# Editing a nanobody against a Deferrisoma camini tail protein

The target is a tail protein from Deferrisoma camini, or possibly one domain of it.

Target sequence: MPDFKELGDITVQPGDLTVPYTFGLPACSSAIANDGSIPYGTTISSVVVTAEKADGTVATGLVASSSVASNVVTVNLTYPSTGDGTYHLEFVCTLNTGAKIEFDFNRVKVRDR

The binder is a nanobody, numbered sequentially along its chain rather than by an antibody convention.

Starting sequence: QVQLVESGGGSVQAGGSLRLSCVASGDISSIRTMGWFRQAPGKEREGVAALNTRGGNTYYADSVKGRFTVSLDNAKNTVYLQMNSLKPEDTALYYCAATKLKLFGPIEPSLFAYWGQGTQVTVSA

Structure prediction before any mutation:
């Protein structure tokens, strides 16, 4: 599973059905999070995914739902009411240790036809 | 690789103040959280305070809230721990630590990739 920065651009167009995208956070081979991955043996117990446009305004409707299983975050994306533009996703993950970490994915392209 | 060098430790009487410094060098552009841990004799290393390097959240352990302040000087790549109203129970080896992860709330040693050698703080009654 690639880390978040290895994914290419995600494109959302008007009329698209809600589409699942998966964001894998591989367990690191070390007990220390020295490469930006979660530590070995650590699991994501929950995730909150939010979105904003690149200009910082709140995105409405882009993130339809999210879930996590086996350290894979699934985000269901649909065309947002805030329209075309580049969108940033923010993932706030709660680990099984109770610690909270954040990852960003800033390459969601929403465009008309 | 990131290097962290602490300074500012020493001995002080209860009620006194110290300011610890931690200078970061090397490949520091990817560091998102810096913080302070401490380890007293016979105890586990515990998180004391942390901040996100690009603004946002700060964290303080309950035992130090209101007495300790963590801050960052971006121009000098230096994180500080201002320790006021020191108590004998604050006696410990204090470590600076850094991670690429953006952390919220309590910090754990396993989430930090880079560590200083530690600076001793001794608070006498």
């Amino acid at each position: 599973m690639p880390d978040f920065k290895e994914l290419g651009d995600i494109t959302v167009q008007p009329g698209d059905l809600t589409v699942p995208y998966t964001f894998g956070l591989p367990a690191c081979s070390s007990a220390i999070a020295n490469d930006g991955s979660i530590p070995y043996g650590t699991t994501i117990s929950s995730v909150v995914v939010t979105a904003e446009k690149a200009d910082g305004t709140v995105a409405t409707g882009l993130v339809a739902s999210s879930s996590v299983a086996s350290n894979v975050v699934t985000v269901n994306l649909t065309y947002p009411s805030t329209g075309d533009g580049t969108y940033h996703l923010e993932f706030v993950c709660t680990l099984n240790t109770g610690a909270k970490i954040e990852f960003d994915f800033n390459r969601v392209k929403v465009r008309d036809r | 690789q990131v290097q962290l060098v602490e300074s500012g430790g020493g001995s002080v009487q209860a009620g006194g103040s110290l300011r610890l410094s931690c200078v970061a060098s090397g490949d520091i552009s990817s560091i998102r959280t810096m913080g302070w841990f401490r380890q007293a004799p016979g105890k586990e290393r515990e998180g004391v305070a942390a901040l996100n390097t690009r603004g946002g959240n700060t964290y303080y352990a309950d035992s130090v809230k209101g007495r300790f302040t963590v801050s960052l000087d971006n121009a000098k790549n230096t994180v500080y721990l201002q320790m006021n109203s020191l108590k004998p129970e604050d006696t410990a080896l204090y470590y600076c630590a850094a991670t690429k992860l953006k952390l919220f709330g309590p910090i754990e040693p396993s989430l930090f990739a880079y560590w200083g050698q530690g600076t001793q703080v001794t608070v006498s009654a």

The site includes a target strand carrying Lys100, Ile101 and Glu102, a loop running from Ala33 to Pro39, and Thr97 in another loop. The starting nanobody meets it with CDR3, where all edits lie unless noted. Every structure and outcome here reflects a computer model's view of the interface, not a laboratory measurement. Each variant is built on the running best, initially the starting design, and compared with it.

## T99A and L101P

The binder's Thr99 has no steady target contact, while its Leu101 rests on the target's Gly36. What happens when they become alanine and proline?

The variant is predicted to bind much worse, and it has no reliable placement on the target. Proline restricts the backbone and may distort CDR3, though the alanine could also contribute.

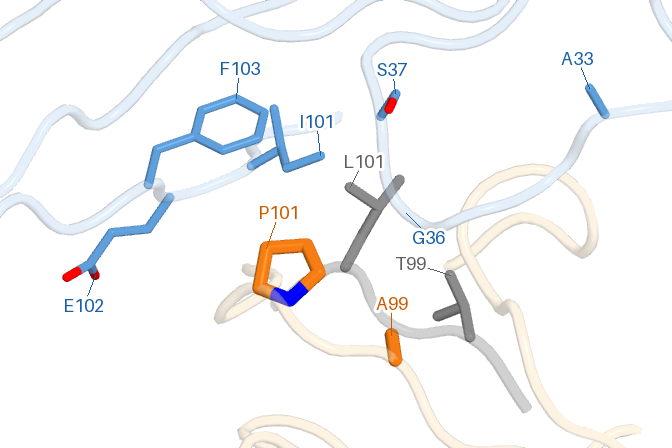
L101P and T99A near the target's Gly36, Ser37 and Ile101, with old side chains in gray, new ones in orange and target residues in blue. The close-ups each come from a single predicted structure, whose polar contacts are dashed; the text counts only contacts that most of the models share.

## K102H and A113H

The binder's Lys102 packs against the target's Glu102, forming a backbone hydrogen bond and a salt bridge with it. The binder's Ala113 touches the target's Asn34. How does histidine fare at both positions?

This is expected to be a much weaker binder, with an uncertain pose. Histidine is shorter than lysine and mostly uncharged, so it probably forfeits the salt bridge. Its bulk at 113 may add to the cost.

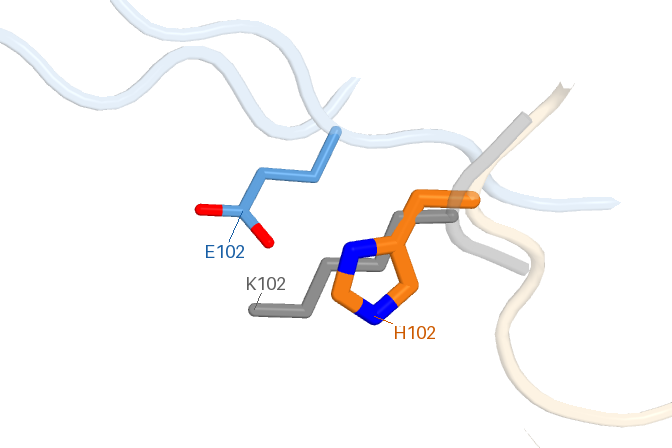
K102H beside the target's Glu102.

## L101Q and A113H

The binder's Leu101 and Ala113 touch the target loop at Gly36 and Asn34, respectively. What do glutamine and histidine do in their place?

The pair is computed to be unfavorable, and no clear binding arrangement emerges. A polar amide may be a poor substitute for leucine, or histidine may crowd the loop.

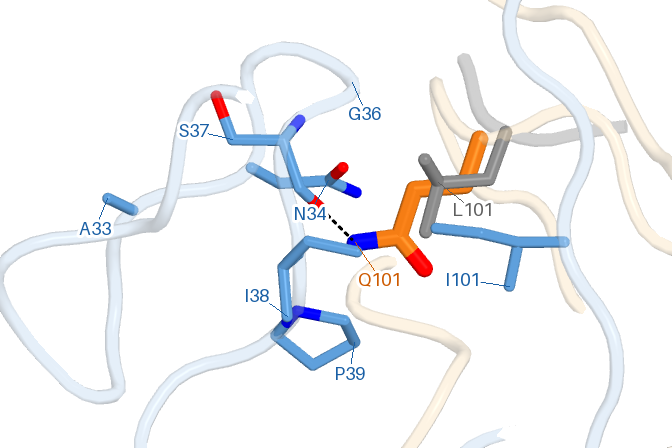
L101Q with the target's Gly36, Pro39 and Ile101.

## L101S and F112W

The binder's Leu101, on the target's Gly36, shrinks to serine, while Phe112, which only grazes the target's Ile32, grows to tryptophan. How does this redistribution of bulk work out?

Predicted binding is worse, and the model cannot settle on a pose. Lost hydrophobic surface at 101 is a plausible cause, but the larger ring at 112 could also disturb CDR3.

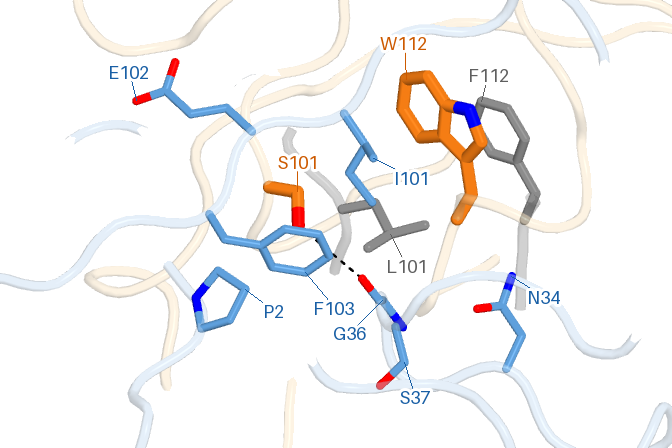
L101S and F112W near the target's Asn34, Gly36 and Ile101.

## A113G

What follows when the binder's Ala113, which lies against the target's Asn34, loses its methyl group?

The edit is predicted to be tolerated, with no real gain, so the starting design remains the running best. Glycine just brushes the target's Ile32, Ala33 and Asn34, suggesting that the methyl contributes little.

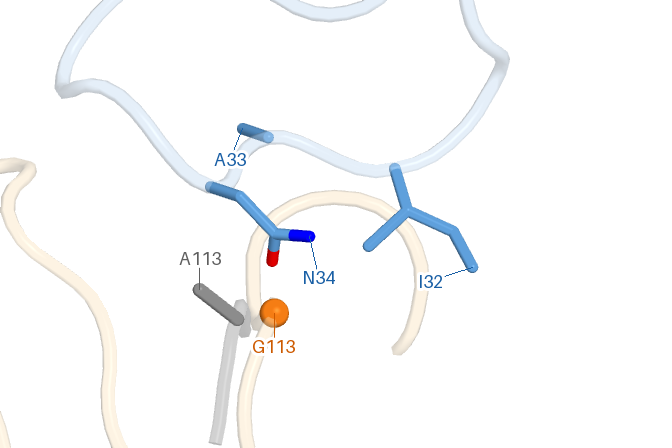
A113G beside the target's Ile32, Ala33 and Asn34.

## F104Y

The binder's Phe104 packs against the target's Lys100 and Glu102 and makes a backbone hydrogen bond with that lysine. What does adding a hydroxyl do?

Binding is predicted to be about the same, and the edit is not kept. Tyrosine preserves those contacts and adds a hydrogen bond to Glu102. That bond may merely replace bonds to water, leaving little net benefit.

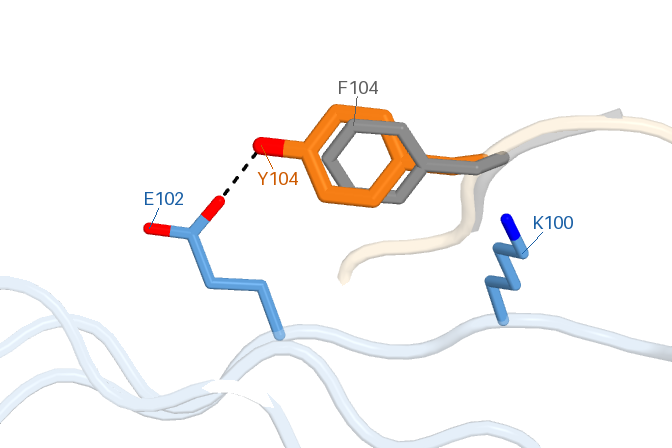
F104Y with the target's Lys100 and Glu102.

## L103S and F104D

The binder's Leu103 lies on the target's Ile101, and its Phe104 on the target's Lys100 and Glu102. How do serine and aspartate compare?

Together they are predicted to be highly damaging, leaving the nanobody's position in doubt. Both remove nonpolar surface from the contact with the strand, and aspartate may also be repelled by Glu102. Their separate costs are unknown.

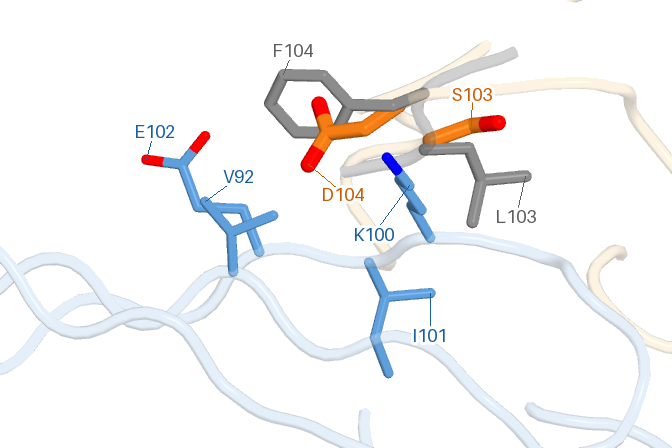
L103S and F104D, laid onto the earlier design's pose, near the target's Val92, Lys100, Ile101 and Glu102.

## L111P

The binder's Leu111 sits against the target's Pro39. What is the effect of proline here?

A weaker binder is expected, and its pose is unresolved. Proline is also nonpolar, but it reaches less far and constrains the backbone, either of which could spoil the fit against Pro39.

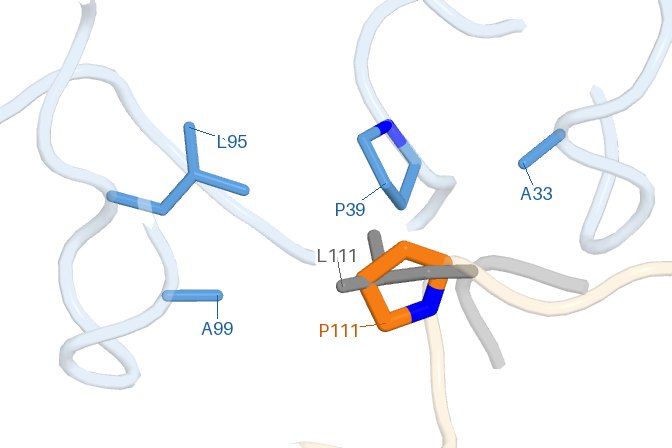
L111P near the target's Pro39, Leu95 and Ala99.

## K102G

The binder's Lys102 engages the target's Glu102 through both backbone and side chain. What happens when glycine leaves only the backbone?

This edit alone is computed to be very unfavorable, with no dependable pose. Glycine gives up the charge and packing and makes the chain more flexible, so backbone bonding alone seems insufficient here.

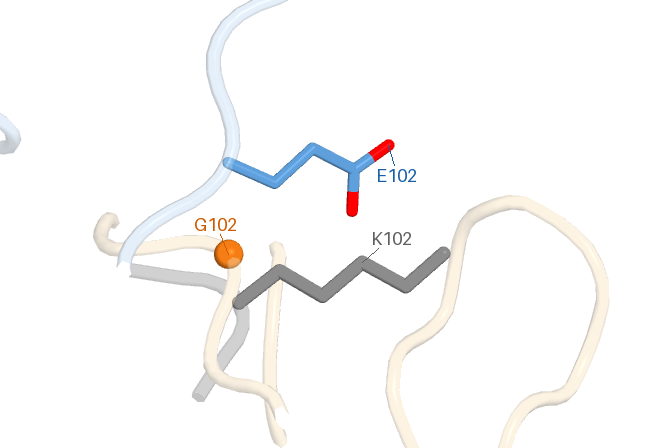
K102G opposite the target's Glu102.

## F104I

The binder's Phe104 lays a flat ring against the target's Lys100 and Glu102. How does a branched aliphatic side chain compare?

The variant is expected to be a much stronger binder and becomes the running best. Isoleucine keeps the packing and the backbone bond to Lys100, and also touches the target's Val92. Its compact shape may fit this surface better than a ring, and beta-branched residues favor the extended backbone used in strand pairing.

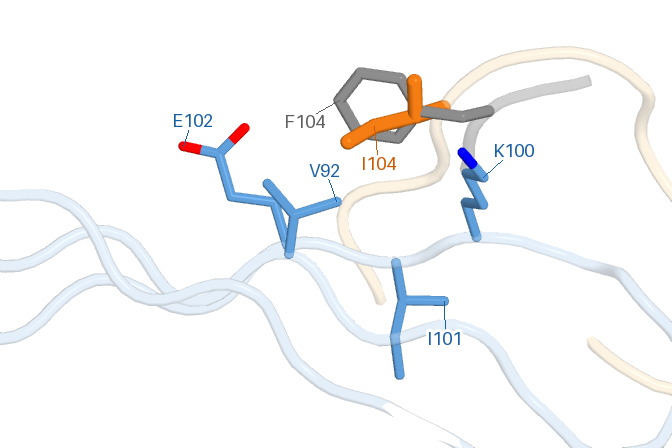
F104I with the target's Val92, Lys100, Ile101 and Glu102.

## T99V and S110G

In the running best, now carrying Ile104, the binder's Thr99 makes no lasting target contact and its Ser110 only skims the target's Pro39. What comes of changing them to valine and glycine?

The nanobody is predicted to bind worse. Neither new residue holds a target contact, and the binder's Lys100 loses its packing on the target's Gly36. The effect may be indirect, through the shape of CDR3.

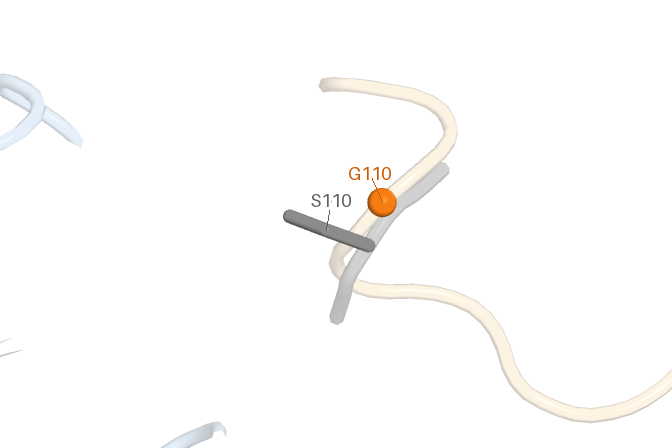
S110G, with no target residue close enough to be drawn.

## F112S and A113T

The binder's Phe112 now lightly touches the target's Asn34, and its Ala113 packs against that same residue. How do serine and threonine fare?

The combination is computed to be unfavorable. Thr113 still meets Asn34, but Ser112 has no stable target contact, and the binder's Leu101 loses a contact it had with the target's Phe103. The ring at 112 may help support CDR3, although this pair cannot establish that.

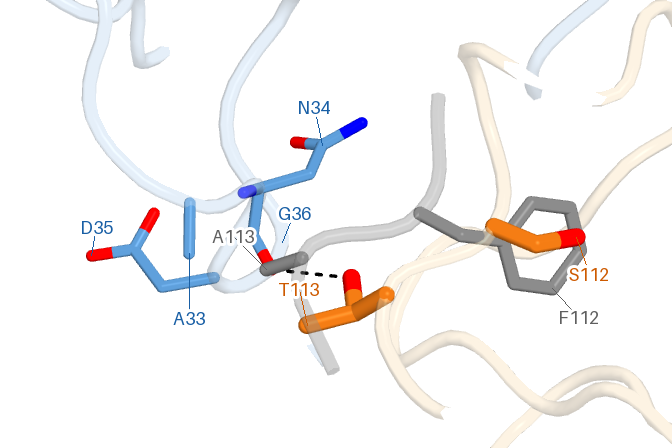
F112S and A113T near the target loop from Ala33 to Gly36.

## L101Y and L111Y

The binder's Leu101 contacts the target's Gly36 and Phe103, and its Leu111 contacts the target's Pro39. What happens when both become tyrosine?

The edits are predicted to be advantageous, and both join the running best. The pose shifts: Tyr101 lies against the target's Ser37, Ile38, Pro39 and Ile101, while Tyr111 packs on Pro39 and Ala99 and hydrogen-bonds to Thr97.

The binder's Lys100 trades its packing on Asp35 and Gly36 for packing on Asn34 and hydrogen bonds to Asn34 and the Gly36 backbone. The binder's Glu108 loses its bond to Thr97. Aromatic rings often pack well against proline, which may explain the gain, but neither tyrosine can be credited alone.

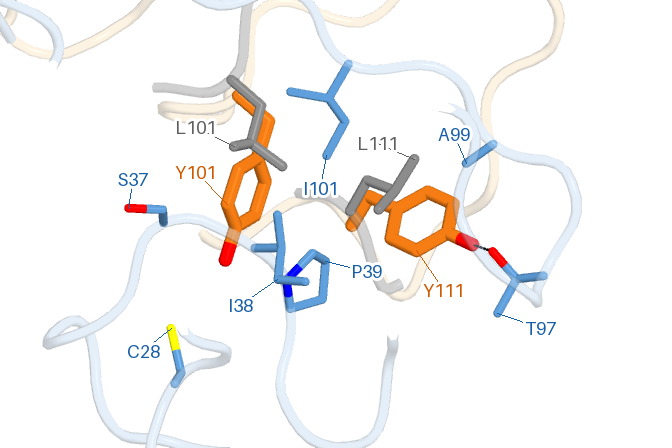
L101Y and L111Y among the target's Ile38, Pro39, Thr97, Ala99 and Ile101.

## Y101E and K102F

The binder's Tyr101 covers the target patch around Pro39, and its Lys102 now forms salt bridges with the target's Glu102 and Asp104. What do glutamate and phenylalanine do here?

Much weaker binding is predicted, and no convincing pose is found. The edits put a charge where a largely nonpolar patch was covered and remove the positive charge facing the acids. Both mismatches probably matter.

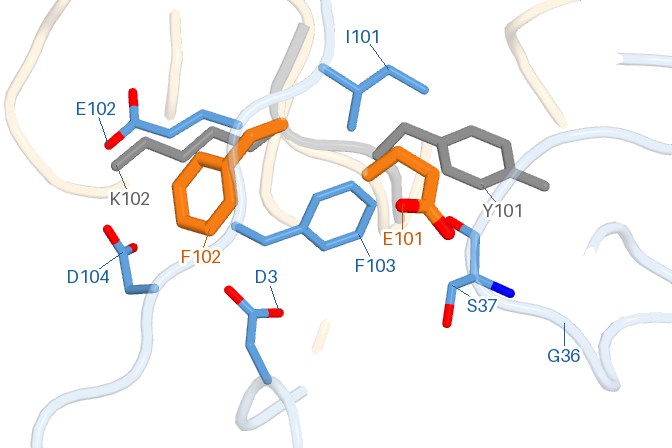
Y101E and K102F, laid onto the earlier design's pose, near the target's Ile101, Glu102 and Asp104.

## I104F

The binder's Ile104 packs on the target's Val92 and Lys100 and bonds to the latter's backbone. With the tyrosines in place, what does restoring phenylalanine do?

The reversal is predicted to be severely damaging. Phenylalanine makes the same contacts, including Val92, so these do not explain the gap. Isoleucine's advantage may lie in finer shape or backbone preference.

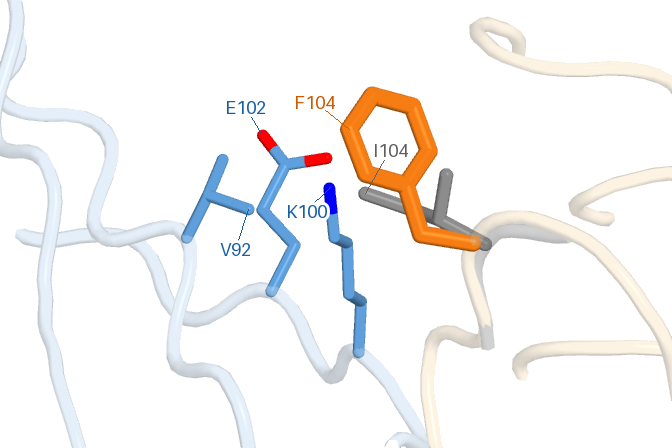
I104F with the target's Val92, Lys100 and Glu102.

## R32K and A113S

In CDR1, the binder's Arg32 hydrogen-bonds to the backbone of the target's Met1. In CDR3, Ala113 no longer has a steady target contact. How do lysine and serine compare?

This variant is predicted to bind better and takes over as the running best. Lys32 forms a salt bridge with the target's Asp3, while Ser113 makes no persistent target contact. The charge pair is the likelier cause, though the edits are not tested separately.

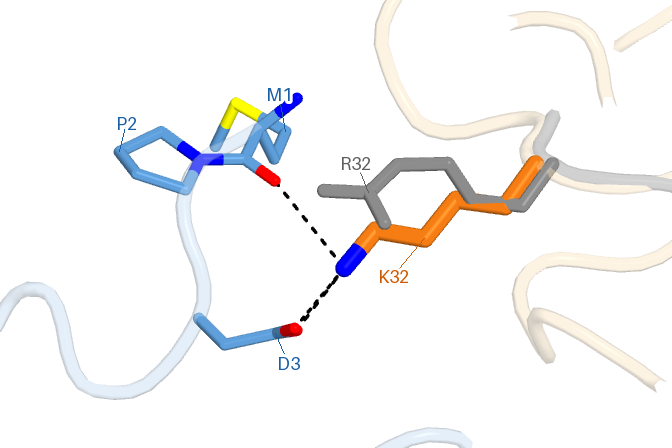
R32K near the target's Met1, Pro2 and Asp3.

## S29F

Also in CDR1, the binder's Ser29 makes only glancing contact with the target's Met1. What does a large aromatic side chain do there?

The result is expected to be a weaker binder, so serine stays. Phenylalanine finds no steady partner on the target. The contacts reveal little about why, though an exposed ring could unsettle CDR1.

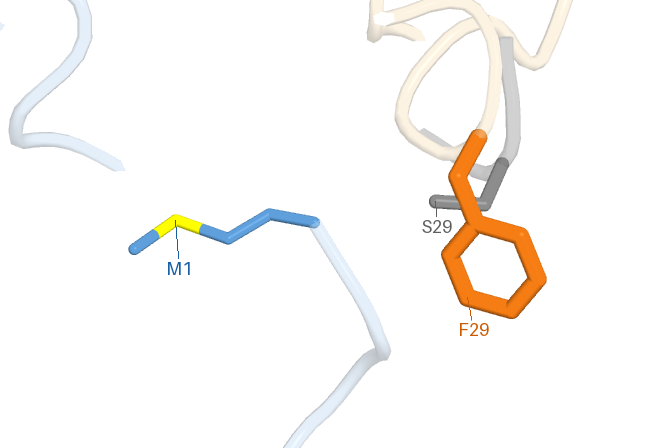
S29F near the target's Met1.

## The overall best design

The best design carries R32K, L101Y, F104I, L111Y and A113S. It is predicted to bind much better than the starting nanobody, with a confidently modelled interface.

Final sequence: QVQLVESGGGSVQAGGSLRLSCVASGDISSIKTMGWFRQAPGKEREGVAALNTRGGNTYYADSVKGRFTVSLDNAKNTVYLQMNSLKPEDTALYYCAATKYKLIGPIEPSYFSYWGQGTQVTVSA

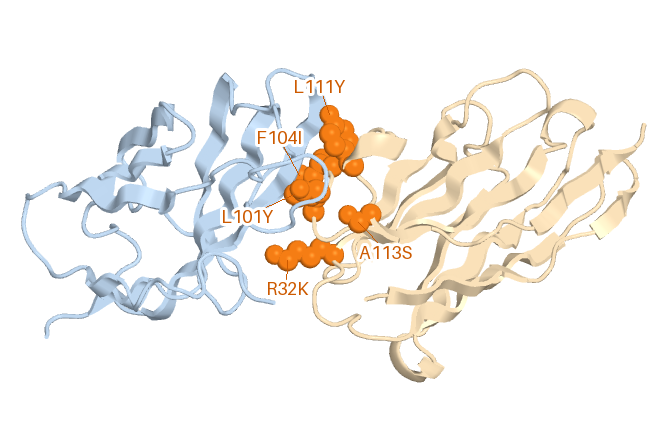
The final complex, with the target in pale blue, the binder in pale orange and side chains that differ from the start as orange spheres.

## What this target wants from a binder

The predictions favor a CDR3 that pairs with the target strand through backbone bonds from binder positions 102 and 104. Position 102 suits lysine, facing the target's Glu102 and Asp104. Position 104 suits isoleucine rather than an aromatic ring, the clearest gain from a single edit. Between them, Leu103 supplies nonpolar packing on the target's Ile101.

Around the target's Pro39, the predictions favor tyrosines at binder positions 101 and 111 together, with the binder's Lys100 bonding to the nearby Asn34 and Gly36. Lysine at binder position 32 appears to suit the target's Asp3, and position 113 accepts small residues.

The predictions argue against removing the lysine side chain at binder position 102, or placing proline at 111 or phenylalanine at 29. Less certainly, because the evidence comes from paired edits, they also disfavor proline, serine, glutamine or glutamate at 101, polar replacements at 103 and 104, and disturbing the possible supporting residues at 99, 110 and 112.